Designing a nanobody against a bacterial YbhB/YbcL family protein

The target is a bacterial Raf kinase inhibitor-like protein of the YbhB/YbcL family, or possibly one domain of it: MTEVLDFQSVPVNLGLAGDKPFAKPDEAECWRKDTVRFQSVDPFTVDFKNESPFATDPIEGAKTNGLYEAVVTVRPDAPDDDHHYPYTLTVGGHTVDPEIVVKKDPTQNGN

The starting nanobody, numbered straight along its chain rather than by an antibody scheme, is: DVQLVESGGGLVQPGGSLRLSCAASESNFDYYLFAWYRQGPGEQRELVAVIEFDIYKYYADSVKGRFTISRDNAKNMVYLLMSNLRPEDTAVYYCNRDVDDPWGQGTQVTVSS

Folding the sequences together gives this model.
């Protein structure tokens, strides 16, 4: 099996500390076609404020192995010029506004 | 490419204590949720405890008040301190951070008089 080094799994931890929701990282950096994995012990919704870098919007966690997860792939045509995609994270009825940043993969040289 | 290595299991009498360790071998440790699971004889693997960057900790009802999850970011280690162990805690214990990561070998905990 030949595997080309071109796609990554980018974790984004979502949660609620007391009544304060969080995303870690708060600005998740990824490339086109990367998989982004939103994960939490709590149910969550990711709702992009403008354009989404994914085909799915809004994104809701589904329970898998006792955790809530959503696995989505950055569109191959998403703007990748350090393009910021702010979203509203909702956890436990509380909200915060993190973002996804799509960057050009330096190893792909404009592909 | 991530290896999570569980250790610290053993044979212990009811009421005893053990500390399990999970060694992670890579950067970005702070961005990962870490979870302990266990699988008892004839049972499905179940979620036991979760830690999210020291901000949030979750425990299954069956272990609440007896088990404590913690992490040491300088050593890239996650721990499960198990106190007041009962025979029903007998299981292979696994740590995990990402559903796409392969499960490790686990560490056997046996609670028997």
């Amino acid at each position: 099996m030949t595997e080309v080094l071109d796609f990554q799994s980018v974790p984004v931890n979502l949660g609620l500390a007391g009544d304060k929701p969080f995303a870690k990282p708060d600005e998740a950096e990824c490339w086109r076609k990367d998989t982004v994995r939103f994960q939490s012990v709590d149910p969550f919704t990711v709702d992009f404020k403008n354009e989404s870098p994914f085909a799915t919007d809004p994104i809701e966690g589904a329970k898998t192995n006792g955790l809530y997860e959503a696995v989505v792939t950055v569109r191959p045509d998403a703007p990748d010029d350090d393009h910021h995609y702010p979203y509203t994270l909702t956890v436990g009825g509380h909200t915060v506004d993190p973002e996804i940043v799509v960057k050009k993969d330096p190893t792909q040289n404009g592909n | 490419d991530v290896q999570l290595v569980e250790s610290g299991g053993g044979l212990v009498q009811p009421g005893g204590s053990l500390r399990l360790s999970c060694a992670a071998s890579e950067s970005n440790f702070d961005y990962y949720l870490f979870a302990w699971y266990r699988q008892g004889p004839g049972e499905q693997r179940e979620l036991v405890a979760v830690i999210e960057f020291d901000i949030y900790k979750y425990y299954a009802d069956s272990v609440k008040g007896r088990f404590t999850i913690s992490r040491d970011n300088a050593k890239n280690m996650v721990y499960l301190l198990m106190s007041n162990l009962r025979p029903e805690d007998t299981a292979v214990y696994y740590c995990n951070r990402d559903v796409d990561d392969p499960w490790g070998q686990g560490t056997q905990v046996t609670v028997s008089s």

Every structure and binding outcome here comes from computation, not measurement.

1. Would trading the starting design for a variant with phenylalanine in place of both Leu33 and Ile55 improve predicted binding? No, it is a setback. The binder's Leu33, in CDR1, rests against the target's Gln39, while Ile55, in CDR2, lies against the target's Ala17, Phe22 and Lys24. The variant cannot be placed reliably on the target. Rigid rings may fit poorly where the smaller side chains sit, but this round cannot separate the two mutations.

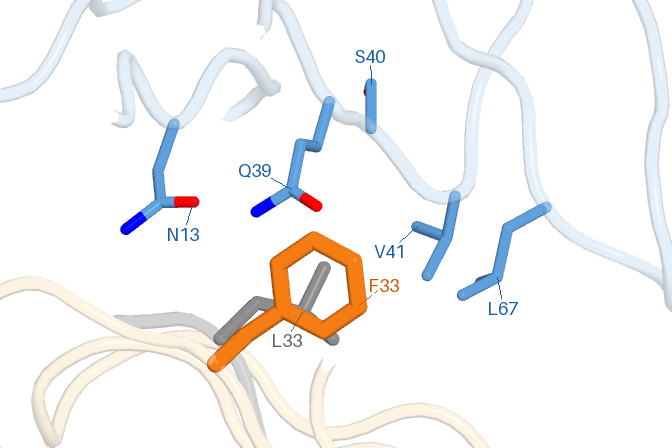
Phenylalanine in place of Leu33 near the target's Gln39, Val41 and Leu67, with the old side chain gray, the new one orange and target residues blue. These views use one predicted model apiece and draw its polar contacts as dashes; a bond that most other predictions lack is treated as absent in the text.

2. How does threonine in place of Ile55 affect the predicted favourability of binding? It is essentially unaffected. The smaller, more polar threonine gives up isoleucine's contacts with the target's Ala17, Phe22 and Lys24, and the binder's Tyr56 loses touch with the target's Val41. Since this costs so little, the packing at position 55 probably contributes little. The starting design remains the current lead.

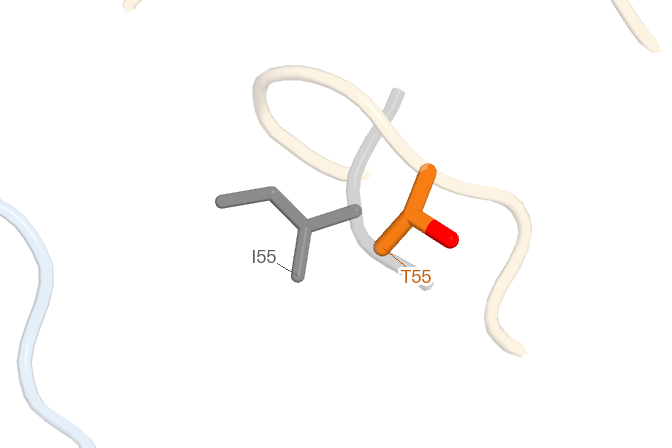
Threonine in place of Ile55, with the old binder laid onto the new pose and no target residue near enough to draw.

3. True or false: with asparagine in place of Asp100, the binder is predicted to hold the target less tightly than the current lead does. False; the two are roughly equal. Asp100, in CDR3, forms a salt bridge with the target's Arg37, which neutral asparagine cannot do. The bridge may be dispensable, though the variant's pose is too uncertain to show why. Asp100 stays.

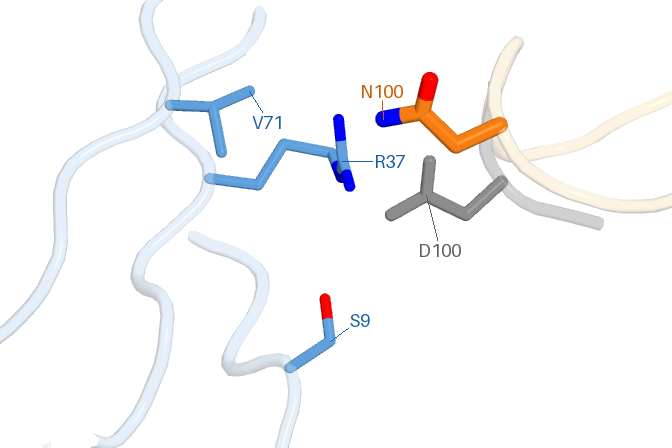
Asparagine in place of Asp100, laid onto the earlier design's pose, with the target's Ser9, Arg37 and Val71.

4. Does lysine in place of Leu33 favour or disfavour predicted binding? It disfavours it. Leucine offers a compact hydrocarbon surface to Gln39, on a strand of the target, whereas the lysine variant has no dependable pose. A plausible reason is that a long, charged side chain is costly to shield from water at a spot suited to leucine. The mutation is dropped.

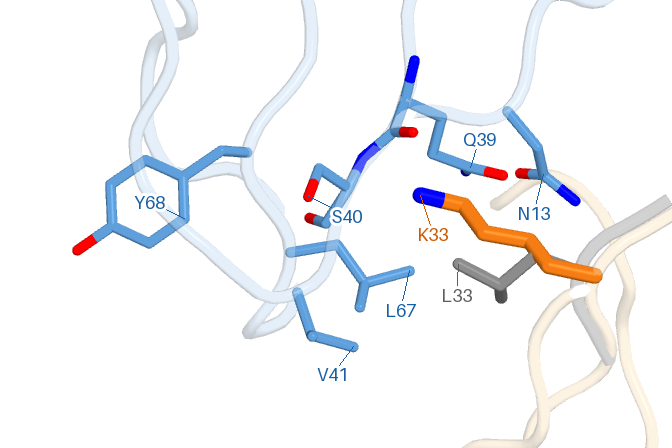
Lysine in place of Leu33, laid onto the earlier design's pose, near the target's Gln39, Val41 and Leu67.

5. Would phenylalanine in place of Leu33, this time alone, give a better predicted binder than the current lead? No, this is a step back. Leucine's contact with the target's Gln39 again gives way to an uncertain pose. This mutation is therefore harmful even without its partner from round 1. Phenylalanine and lysine both fare poorly, suggesting that the site needs leucine's size and shape as well as a nonpolar surface. Leu33 stays.

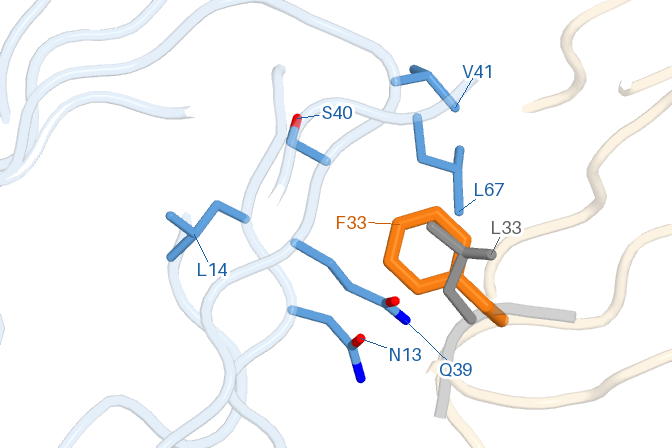
Phenylalanine in place of Leu33, with the target's Asn13, Gln39, Val41 and Leu67.

6. What happens to the predicted favourability of binding with phenylalanine in place of Tyr31 and methionine in place of Glu52? It rises sharply. In CDR1, Phe31 keeps tyrosine's backbone hydrogen bond to the target's Asn13 but no longer touches Pro25. In CDR2, Glu52 lies against the target's Phe22 and hydrogen-bonds to the backbone of Val41; methionine forfeits that bond and nestles against both Phe22 and Asn13. An uncharged, hydrophobic side chain may suit the aromatic Phe22 better than a carboxylate does, although neither mutation is tested alone. Both enter the current lead.

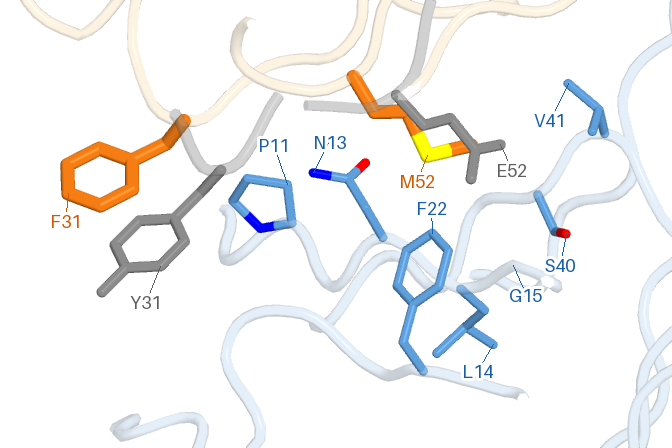
Methionine in place of Glu52 and phenylalanine in place of Tyr31, with the target's Pro11, Asn13, Phe22 and Val41.

7. True or false: phenylalanine in place of Asn28 makes predicted binding weaker than the current lead's. True, it is weaker. Asn28, in CDR1, has no lasting contact with the target, and the new ring only grazes the target's Ser9. The binder's Leu33 picks up a contact with the target's Leu67, so the contacts do not explain the decline. Possibly the ring is left exposed to water or disturbs the loop. Asn28 is kept.

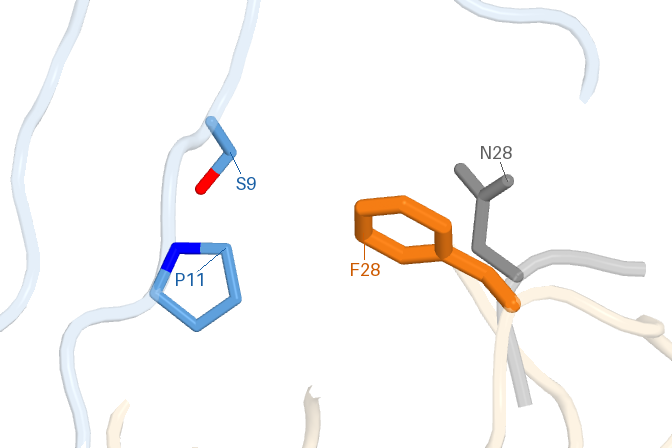
Phenylalanine in place of Asn28, with the target's Ser9 and Pro11.

8. Is predicted binding helped or hindered by phenylalanine in place of Tyr32? Neither, it seems. Either ring in this CDR1 position sits against the target's Pro11, a common pairing of aromatic and proline rings, and the hydroxyl appears to matter little at this stage. The binder's Leu33 also reaches the target's Leu67, without evident benefit. The current lead keeps Tyr32.

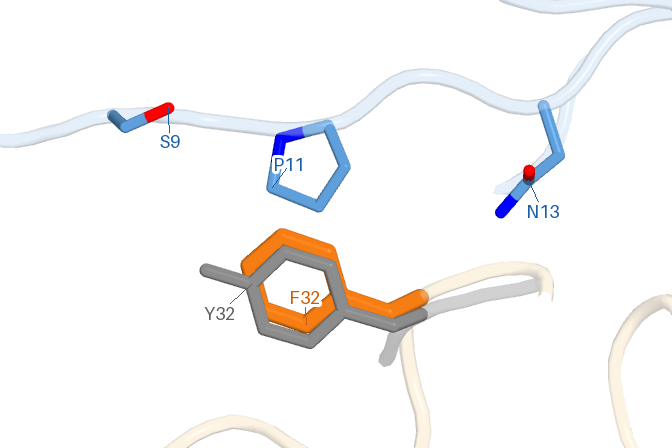
Phenylalanine in place of Tyr32, with the target's Ser9, Pro11 and Asn13.

9. Would a variant with leucine in place of Val50 and histidine in place of Val99 be expected to improve on the current lead? No, it is a large setback. Val50, in CDR2, meets the target's Val41, and Val99, in CDR3, meets the target's Thr64. With both enlarged, no reliable pose emerges. Crowding at either site could be responsible, and the blame cannot be divided. Both valines remain.

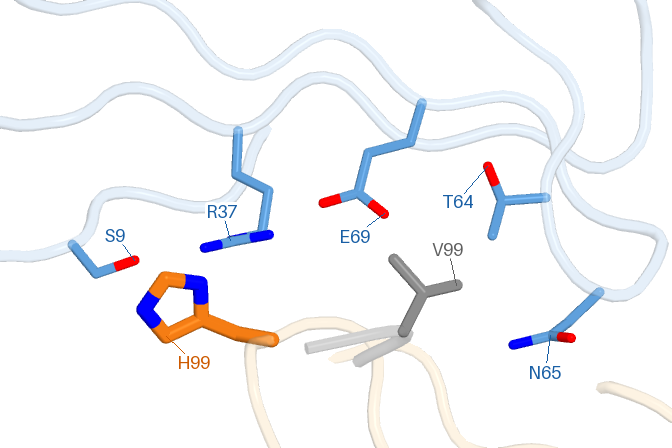
Histidine in place of Val99, laid onto the earlier design's pose, near the target's Arg37, Thr64 and Glu69.

10. How does the predicted favourability of binding respond to histidine in place of Tyr56? It hardly moves. In the current lead, this CDR2 tyrosine spans the target's Phe22 and Val41. The smaller histidine ring keeps Phe22 but loses Val41, while the binder's Asp100 gains some packing against the target's Arg37. A flat ring against Phe22 may be most of what this position needs. Tyr56 is retained.

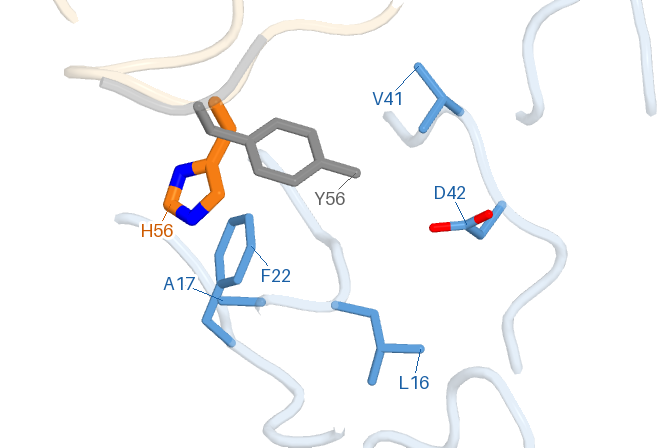
Histidine in place of Tyr56, with the target's Phe22, Val41 and Asp42.

11. True or false: a variant with valine in place of Leu33 and arginine in place of Val99 is predicted to bind less tightly than the current lead. True, and by a wide margin. The original residues touch the target's Gln39 and Thr64 respectively, but the variant's placement is uncertain. Valine may be too short to fill leucine's space, and arginine may be too bulky for position 99. Either or both could cause the loss, and neither is adopted.

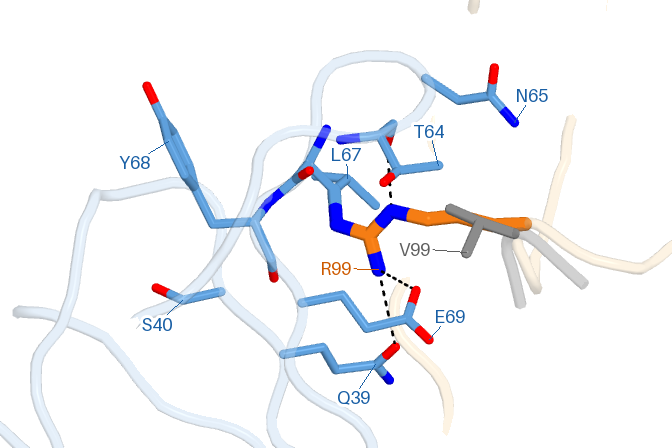
Arginine in place of Val99, with the target's Gln39, Thr64 and Glu69.

12. Does lysine in place of Tyr56 work for or against predicted binding? Strongly against it. Tyrosine covers the target's hydrophobic Phe22 and Val41, whereas the lysine variant yields no trustworthy pose. Since histidine is tolerated here, the likely problem is exchanging a flat ring for a flexible, positively charged chain. The current lead is unchanged.

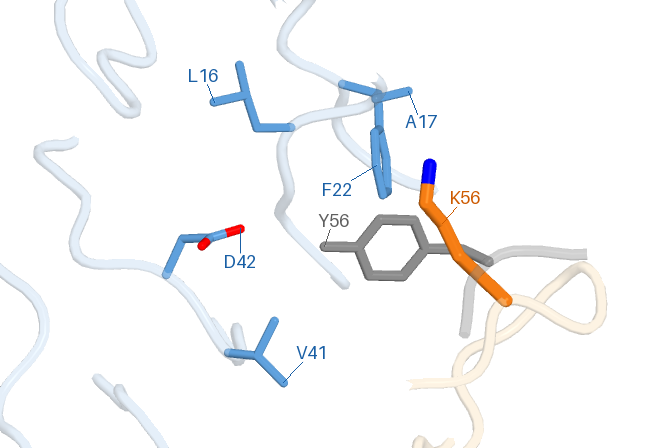
Lysine in place of Tyr56, with the target's Leu16, Phe22 and Val41.

13. Would isoleucine in place of Met52, together with threonine in place of Val99, give a better predicted binder? No, it is a sideways move. Like methionine, isoleucine rests against the target's Asn13 and Phe22, consistent with a general taste for hydrophobic side chains there. Threonine, similar in shape to valine, keeps the contact with the target's Thr64 and also touches and hydrogen-bonds to Glu69. That bond brings the pair no net gain, perhaps because it merely replaces bonds to water. Neither mutation is carried forward.

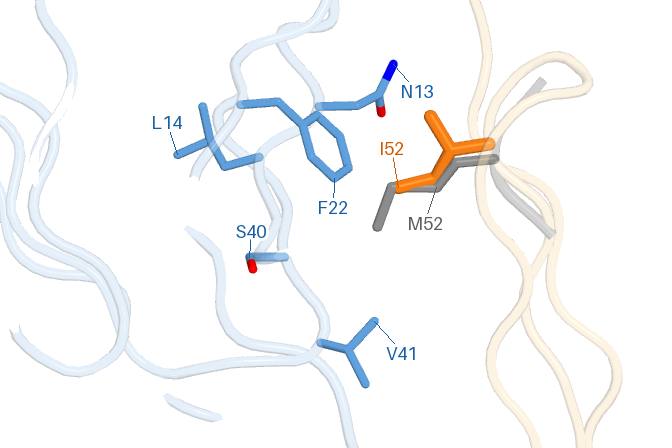
Isoleucine in place of Met52, with the target's Asn13, Leu14 and Phe22.

14. How is the predicted favourability of binding affected by glycine in place of Asp98? It goes up. Asp98, in CDR3, lies against the target's Arg37 and forms a salt bridge with it, but also sits near the negative Glu69. Glycine only brushes the target's Arg37, Gln39, Leu67 and Glu69. Its binder neighbours gain backbone hydrogen bonds, Arg97 to Arg37 and Val99 to Glu69, even though Asp100 loses its salt bridge and Arg97 comes near the like charge of Arg37. Removing the side chain probably relieves repulsion and lets the loop settle against the target's strands. Gly98 joins the current lead.

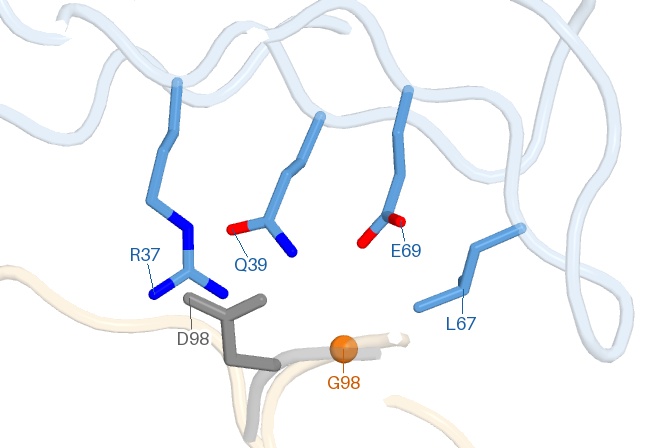
Glycine in place of Asp98, with the target's Arg37, Gln39, Leu67 and Glu69.

15. True or false: glutamate in place of Asp101 loosens predicted binding relative to the current lead. False; it is about the same. This CDR3 aspartate forms a salt bridge with the target's Arg37, and the longer glutamate preserves it, so the exact reach seems unimportant. The binder's Met52 loses a contact with the target's Ser40 at no clear cost. Asp101 stays.

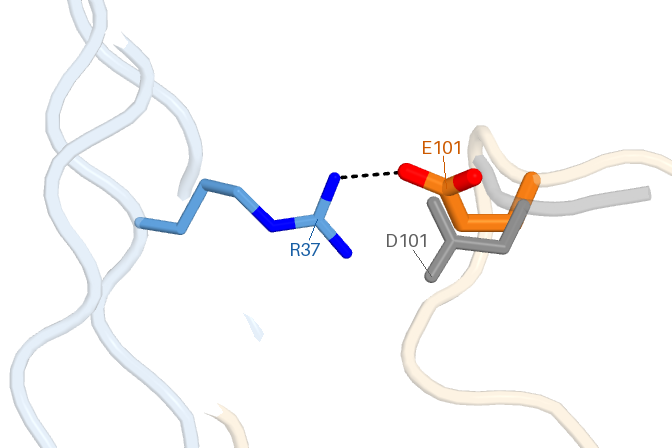
Glutamate in place of Asp101, with the target's Arg37.

16. Does tryptophan in place of Phe53 favour or disfavour predicted binding? It favours it. Phe53, in CDR2, lies against the target's Asn13 and Lys24. Tryptophan keeps the Lys24 contact and hydrogen-bonds to Asn13, which phenylalanine's side chain cannot do. Elsewhere, the binder's Phe31 loses its backbone bond to Asn13, while Tyr32 gains contact with the target's Arg37, and Val99 with Arg37 and Gln39. The benefit may come from both the new bond and this wider resettling. Trp53 enters the current lead.

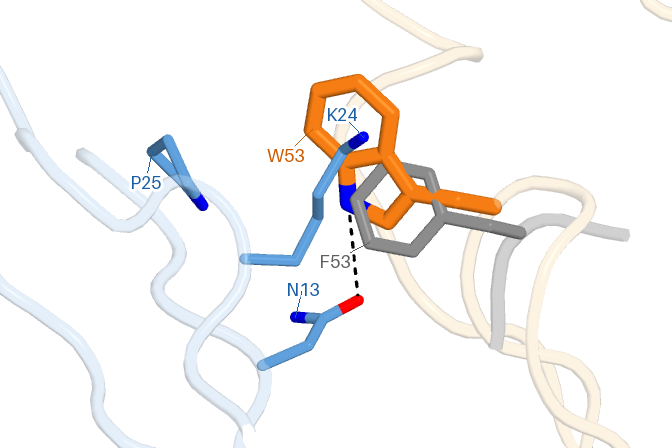
Tryptophan in place of Phe53, with the target's Asn13, Lys24 and Pro25.

17. Would tyrosine in place of Phe34 improve on the current lead's predicted binding? No, it is a lateral change. Neither residue at this CDR1 position makes lasting contact with the target, so the added hydroxyl apparently has nothing there to engage. Phe34 is kept.

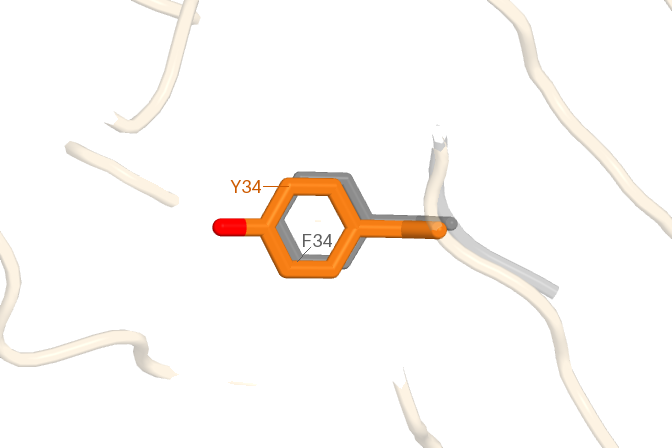
Tyrosine in place of Phe34, with no target residue close enough to draw.

The best design overall is the one from round 16, carrying Phe31, Met52, Trp53 and Gly98. It is predicted to bind far better than the starting nanobody, and its interface is modelled with confidence.

Its sequence is: DVQLVESGGGLVQPGGSLRLSCAASESNFDFYLFAWYRQGPGEQRELVAVIMWDIYKYYADSVKGRFTISRDNAKNMVYLLMSNLRPEDTAVYYCNRGVDDPWGQGTQVTVSS

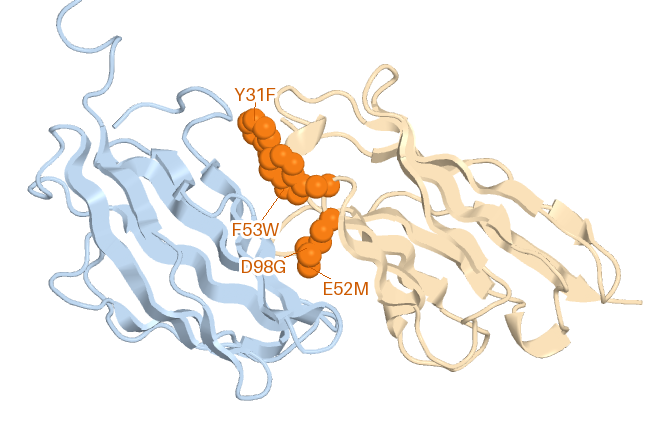
The whole final complex, with the target pale blue, the binder pale orange and the side chains that differ from the start as orange spheres.

For this target, the predictions favour a hydrophobic and aromatic CDR2. That means methionine or perhaps isoleucine at binder position 52 and a ring at 56, both against the target's Phe22, and tryptophan at 53 to meet Lys24 and hydrogen-bond to Asn13. The binder's Val50 and Tyr58 help cover the target's Val41. In CDR1, the favoured arrangement is rings at 31 and 32 against the target's Pro11, with leucine at 33 against Asn13 and Gln39. The framework residues Tyr37, Leu47 and Trp103 contact the target's loop at Asn65 and Gly66, but their importance is untested.

In CDR3, the predictions favour glycine at 98 and a compact residue at 99, allowing backbone hydrogen bonds to the target's Arg37, Gln39 and Glu69, while either acidic residue at 101 pairs with Arg37. They argue against aspartate at 98, where it approaches Glu69, lysine at 33 or 56, and phenylalanine at 28 or 33. Bulky residues at 99 are also suspect, though they appear only alongside other mutations.